Side-chain swaps in a minibinder against a bacterial ester cyclase

Target ester cyclase: MSSNLEGNKALGRRFFAAIESGNFSVFDEIVTQDYDDHLAGQGRGREALKQYFAGLHSAFADLKLPISAIVAEGDQVAVLNAVRGTHKGDFAGVKATGREINTMAFRLYRIENGHLAEHWEVADFSTLMQQLQG

Starting minibinder, 74 residues: MREEVQKKIDEILKRLMELLITGEVTEEELEKIRKEIRKVYREAKKVDEELTQKASLLAVAARFVKPKKREVEQ

Backbone model:
């Protein structure tokens, strides 16, 4: 029997693929309705999550989130990913610059009954802001 | 104070990002990093909740580092 750890990693990979493709209907299958996101300024729930990533796609053309490392333990999946794209719309109060971004984030997800239920993140925001200014 | 704590968090995060990819760290070295994280967490608690959450997540990141036994390449 495959461990739940491999299934949990597959869930994480499926989630990131959905983000990159903009196919947010996948979230209805793999994210809990009352998704608890601890990222500052996020609304709660699956529908707020869809809105957030739609905004991210509006802010950054050719958005890519390559996974550099993915590790599962218990009911948690940790993902280290790059965030890449072209700054084409408003983001964090900054109007489009046309600049390329390439930064990194560490993300933690709690999984509940095969669904992403909770999220924390720490990101290299200083590199992002330097790239947008620069 | 906030700027100094933020810089320490950023520095530790970059070290952990490398280690999450490579695992090129001894358990002793990783324990030193955990001590640094505990110190910056205490400092962050004196500043605000956002920095406190970031510092606590560094501790989580360190837990996911899988040290490889390093071979001597000499």
């Amino acid at each position: 029997m495959s461990s739940n750890l491999e299934g949990n990693k597959a869930l994480g990979r499926r989630f990131f693929a959905a983000i990159e493709s903009g196919n947010f209907s996948v979230f209805d299958e793999i994210v809990t309705q009352d998704y608890d996101d601890h990222l500052a300024g996020q609304g709660r729930g699956r529908e707020a999550l869809k809105q957030y990533f739609a905004g991210l796609h509006s802010a950054f053309a050719d958005l890519k989130l390559p996974i550099s490392a993915i590790v599962a333990e218990g009911d948690q999946v940790a993902v280290l990913n790059a965030v890449r794209g072209t700054h084409k719309g408003d983001f964090a109060g900054v109007k489009a610059t046309g600049r390329e971004i390439n930064t990194m984030a560490f993300r933690l997800y709690r999984i509940e009954n095969g669904h992403l239920a909770e999220h924390w993140e720490v990101a290299d925001f200083s590199t992002l802001m330097q790239q947008l200014q620069g | 104070m906030r700027e100094e704590v933020q810089k320490k968090i950023d520095e530790i995060l970059k070290r952990l990002m490398e280690l999450l990819i490579t695992g090129e760290v001894t358990e002793e070295e990783l324990e030193k990093i955990r001590k640094e994280i505990r110190k910056v967490y205490r400092e962050a608690k004196k500043v605000d909740e956002e920095l406190t959450q970031k510092a606590s997540l560094l501790a989580v990141a360190a837990r996911f580092v899988k040290p490889k036994k390093r071979e001597v390449e000499q």

The site is a largely hydrophobic stretch of target strands, including Leu80, Met104, Phe106, Leu108 and Val122, with acidic Glu73 and Asp124 nearby. The binder meets it with helix 1 (Leu13, Met17, Leu20, Ile21) and helix 3 (Lys54, Leu57, Val60, Ala61, Arg63, Phe64). Every complex here is modeled, and every outcome is predicted rather than measured. Each mutant is made from the running best and compared with it.

The first mutant has asparagine in place of Ile9, which has no steady target contact, and glutamine in place of Lys54, which rests on target Val122. The calculation favors the pair, and both carry forward. Gln54 still meets Val122, while Asn9 stays off the target. Removing a charge beside valine may help, but the contacts show no clear cause.

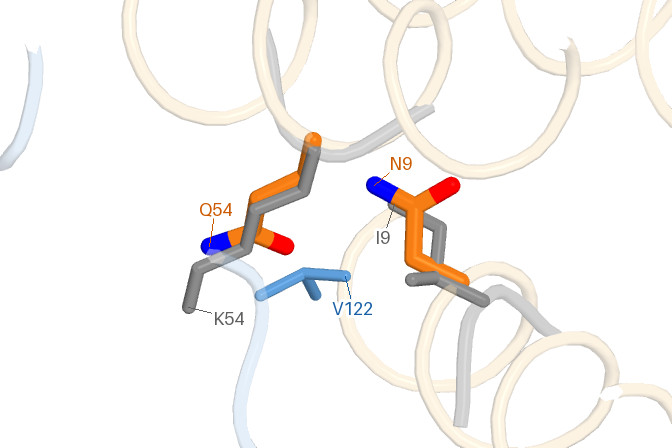
Asn9 and Gln54 swaps with target Val122; in close-ups, old side chains are gray, new ones orange and target residues blue. Each close-up shows one of several predicted models, with close polar atoms joined by dashes; the discussion ignores those that don't recur across predictions.

Next comes tryptophan in place of Ile21, which sits against target Ser68 and Leu80. This is predicted to be very damaging. No reliable binding arrangement emerges, probably because the indole is too bulky for this spot.

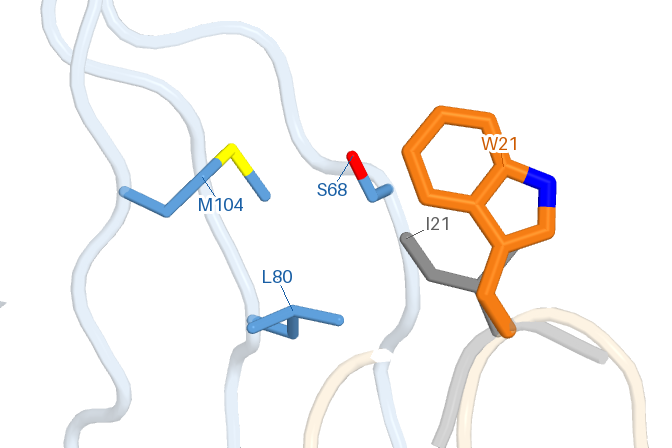
Tryptophan in place of Ile21, with target Ser68, Leu80 and Met104.

Also on helix 1, glutamate goes in place of Leu13, which contacts target Val122 and Ala123, and isoleucine in place of Met17, which covers target Leu80, Met104 and Ala105. The calculation strongly disfavors this mutant and cannot place it with confidence. Either a buried charge or a stiffer, branched side chain could be responsible.

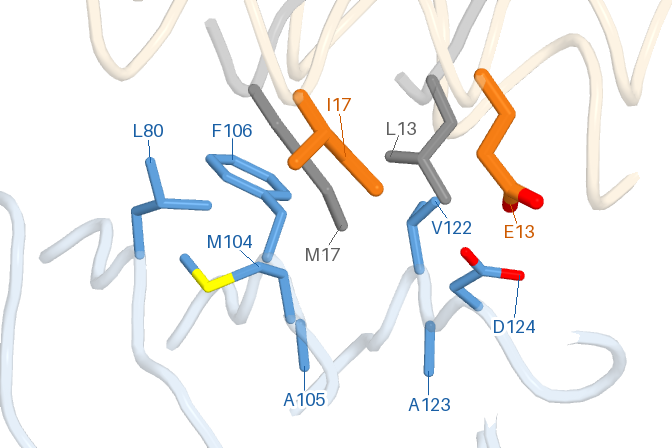
Glu13 and Ile17 swaps, with target Leu80, Met104 and Val122.

Mutant four puts leucine in place of Lys14, methionine in place of Arg63 and arginine in place of Lys66. Lys14 grazes target Asp124, Ser126 and Thr127, and loop residue Lys66 grazes target Val71. Arg63 salt-bridges target Glu73 and hydrogen-bonds to target Gln76. Together the swaps are expected to hurt badly. The modeled complex is uncertain, and lost charge pairing is only one possible cause.

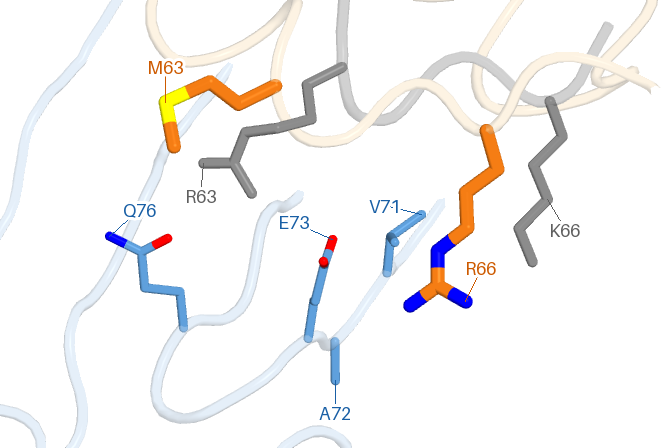
Met63 and Arg66 swaps, with target Val71, Glu73 and Gln76.

On helix 3, methionine goes in place of Ala61, which faces target Phe106. The swap is predicted to be advantageous and joins the running best. Met61 touches the same ring, and its longer, flexible side chain plausibly fills space that alanine leaves empty.

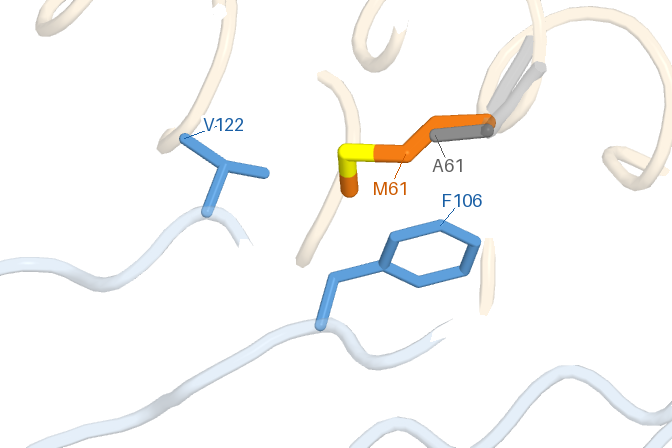
Methionine in place of Ala61, with target Phe106 and Val122.

Mutant six has histidine in place of Lys14, arginine in place of Gln53 and isoleucine in place of Leu57. In the running best, Lys14 salt-bridges target Asp124, Gln53 hydrogen-bonds to the target His38 backbone, and Leu57 lies against target Phe106, Leu108, Trp120, Glu121 and Val122. The set is expected to help, and all three are kept. His14 packs against Asp124 and hydrogen-bonds to it, Arg53 bonds to the Glu121 backbone, and Ile57 keeps leucine's partners except Leu108. Binder Asp10 also gains a hydrogen bond to target Ser126, and binder Leu13 reaches Asp124. The new polar contacts may explain the gain, though no swap can be singled out.

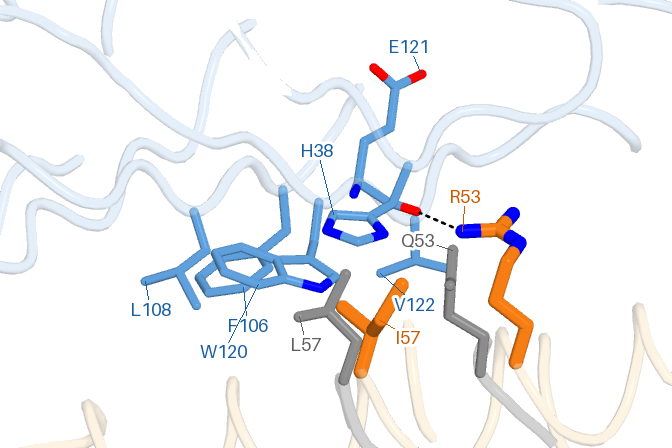
Arg53 and Ile57 swaps, with target His38, Phe106, Trp120 and Glu121.

Next, alanine goes in place of Arg63, the partner of target Glu73 and Gln76, and serine in place of Phe64, which covers target Val71, Ala78 and Leu108. The calculation heavily disfavors the pair. No dependable complex results, perhaps because a small polar serine cannot cover that hydrophobic patch.

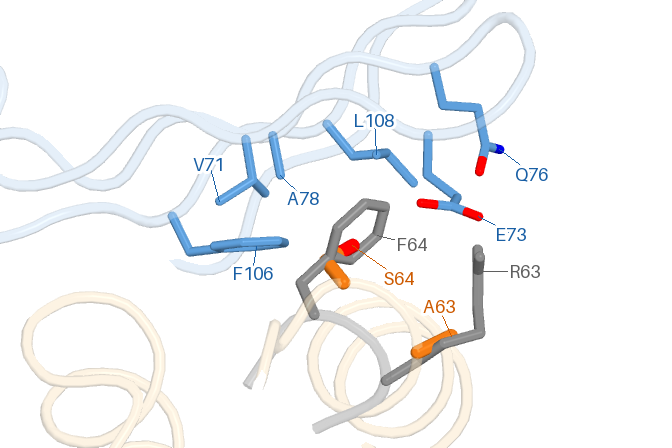
Ala63 and Ser64 swaps, with target Val71, Glu73, Ala78 and Leu108.

Mutant eight has phenylalanine in place of Met17, which contacts target Leu80 and Met104, and aspartate in place of Leu58, which just brushes target Val122. It is predicted to be severely damaging, and its position on the target is unresolved. The rigid ring may fit poorly, or the carboxylate may lose its water beside nonpolar groups.

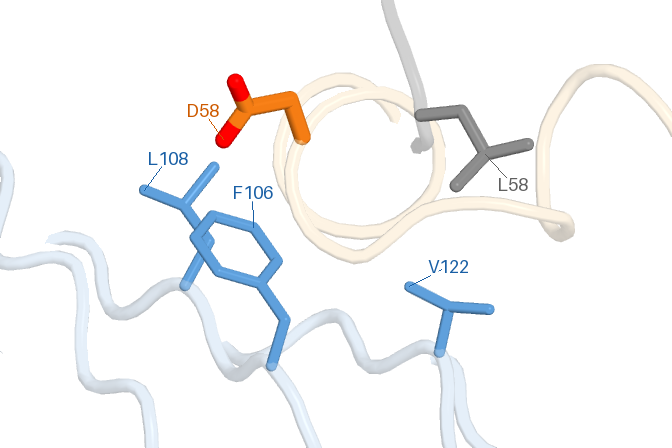
Aspartate in place of Leu58, laid onto the earlier design's pose, with target Phe106, Leu108 and Val122.

Asparagine now goes in place of Arg63 alone, again changing the partner of target Glu73 and Gln76. This is predicted to be tolerated, without gain, so arginine stays. Asn63 only skims Glu73, and binder Val60 loses its contact with target Leu108. The salt bridge thus looks dispensable, which casts suspicion on the companion swaps in the earlier Arg63 mutants.

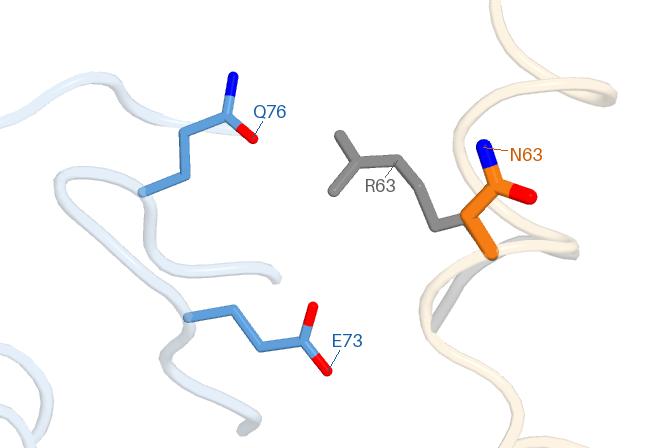
Asparagine in place of Arg63, with target Glu73 and Gln76.

Mutant ten has glutamate in place of Lys35 on helix 2, alanine in place of Val60 and valine in place of loop residue Pro67. Only Val60 steadily touches the target, at Leu108. The calculation is indifferent, and the running best stands. Ala60 hardly reaches Leu108 and the others remain off the target, suggesting that this packing contributes little.

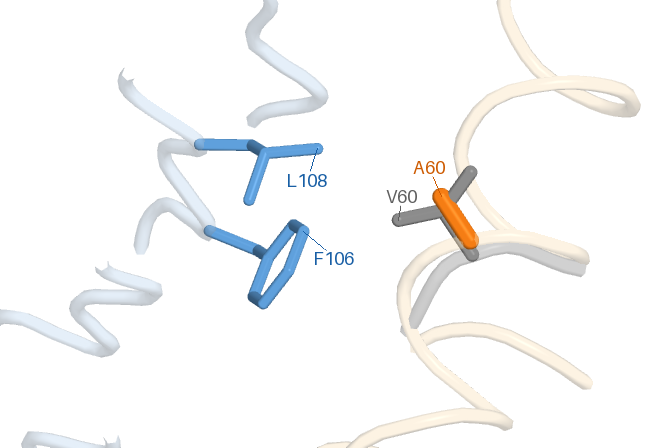
Alanine in place of Val60, with target Phe106 and Leu108.

Back on helix 1, tyrosine goes in place of Asp10, which hydrogen-bonds to target Ser126. The swap is expected to hurt. Tyr10 leans on target Asp124 instead, and binder Leu13 loses its own contact there. The ring's packing apparently does not repay the lost interactions.

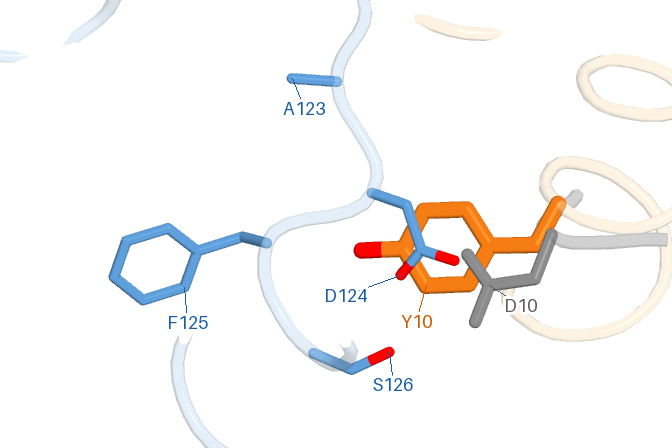
Tyrosine in place of Asp10, with target Asp124 and Ser126.

Mutant twelve has alanine in place of Leu13, which meets target Val122 and Asp124, and tyrosine in place of Met61, which meets target Phe106. It is strongly disfavored by the calculation. Ala13 only grazes Phe106 and Val122, while Tyr61 contacts target Ala78, Val79 and Phe106 and hydrogen-bonds to the target backbone at Val79 and Arg107. Binder Leu16 and Met17 pick up Phe106, but Met17 and Ile21 leave target Leu80, and Ile21 leaves target Ser68. Helix 1 seems to shift, at a cost the new contacts do not cover.

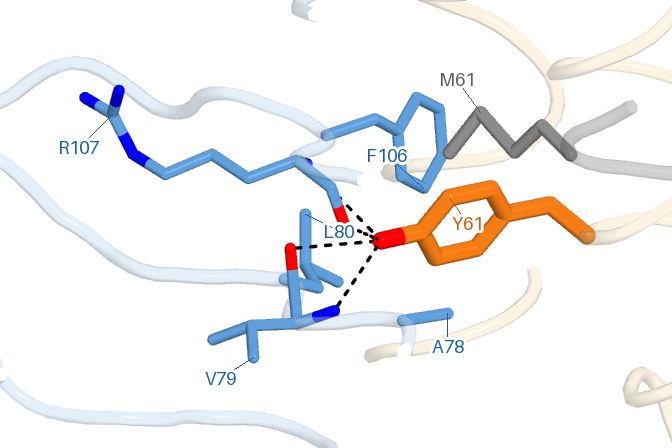
Tyrosine in place of Met61, with target Ala78, Val79, Phe106 and Arg107.

Next are phenylalanine in place of Met61, isoleucine in place of Phe64 and phenylalanine in place of Lys66. Met61 rests on target Phe106, Phe64 covers target Val71, Ala78 and Leu108, and Lys66 brushes target Val71 and Glu73. The trio is predicted to be highly damaging. Phe61 keeps Phe106, but Ile64 scarcely reaches Glu73 and Leu108, and Phe66 has no steady partner. Binder Leu20, Ile21 and Arg53 lose target Phe106, Ser68 and Glu121, respectively. Redistributing the bulk may unsettle both helices.

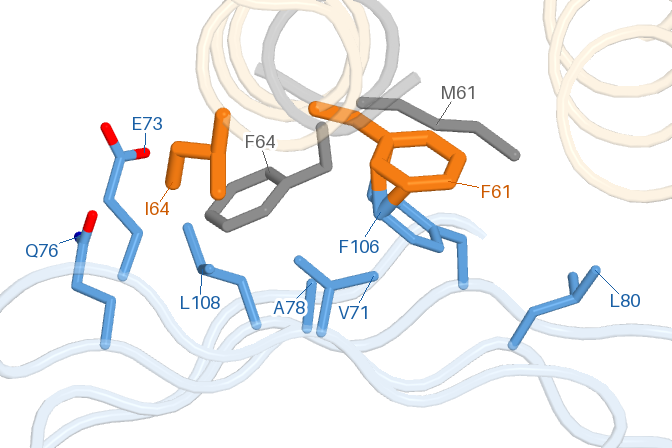
Phe61 and Ile64 swaps, with target Val71, Ala78, Phe106 and Leu108.

Mutant fourteen puts lysine in place of His14, the hydrogen-bond partner of target Asp124, with alanine in place of Thr52 and valine in place of Pro67, neither a steady contact. The calculation disfavors it. Lys14 salt-bridges Asp124, binder Phe64 gains target Phe106, and the other swaps stay off the target. Histidine may suit Asp124 better than a mobile lysine does, though the accompanying swaps could also matter.

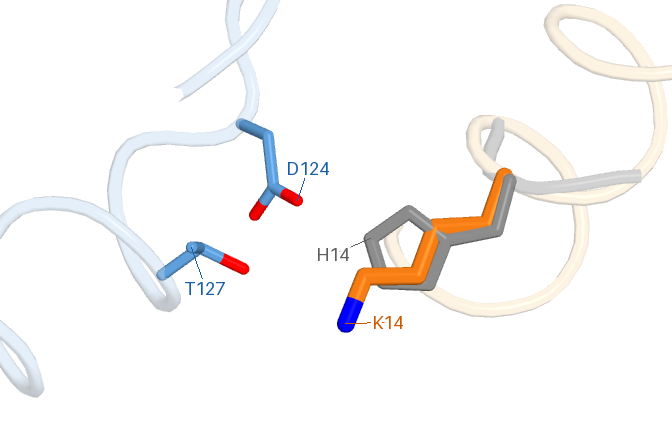
Lysine in place of His14, with target Asp124 and Thr127.

Then leucine goes in place of Ile57, which contacts target Phe106, Trp120, Glu121 and Val122, and tyrosine in place of Phe64, over target Val71, Ala78 and Leu108. The pair is expected to hurt. Leu57 loses Glu121, Tyr64 keeps the same partners, and binder Val60 gains Phe106. The cost could lie in altered packing at 57 or a hydroxyl on a nonpolar patch.

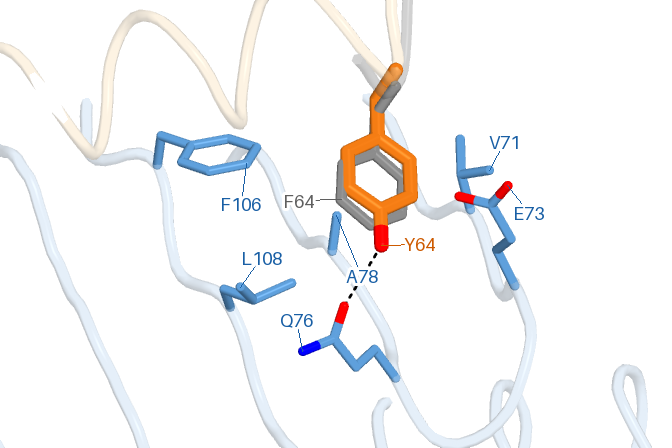
Tyrosine in place of Phe64, with target Val71, Ala78 and Leu108.

Mutant sixteen has glutamate in place of Leu20, nestled against target Ala69, Leu80 and Phe106, and arginine in place of Leu58, which skims target Val122. It is predicted to be very damaging and yields no trustworthy complex. Burying charge against this greasy surface is the likely problem.

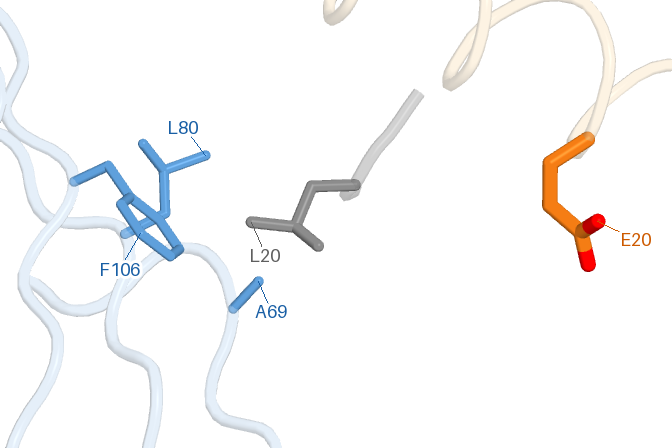
Glutamate in place of Leu20, laid onto the earlier design's pose, with target Ala69, Leu80 and Phe106.

The overall best is mutant six, strongly favored by the calculation over the start. It carries Asn9, His14, Arg53, Gln54, Ile57 and Met61.

Final sequence: MREEVQKKNDEILHRLMELLITGEVTEEELEKIRKEIRKVYREAKKVDEELTRQASILAVMARFVKPKKREVEQ

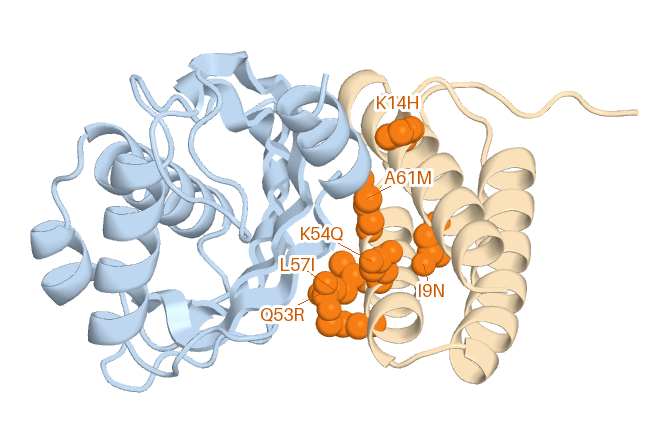
The final complex, with the target pale blue, the binder pale orange and side chains that differ from the start as orange spheres.

For this target, the predictions favor a fitted hydrophobic face: binder Leu13 on target Val122, binder Met17, Leu20 and Ile21 around target Leu80, binder Ile57 and Met61 on target Phe106, and binder Phe64 over target Val71, Ala78 and Leu108. At the rim they favor hydrogen bonds from binder Asp10, His14 and Arg53 to target Ser126, Asp124 and the Glu121 backbone. Single swaps support Asp10, Ile21 and Met61, while the other preferences are inferred from combined changes. Binder position 60 tolerates alanine, and 63 tolerates asparagine. The predictions argue against charges on the hydrophobic face, bulky rings at 10 and 21 and possibly 17 and 61, and smaller side chains at 13 or 64.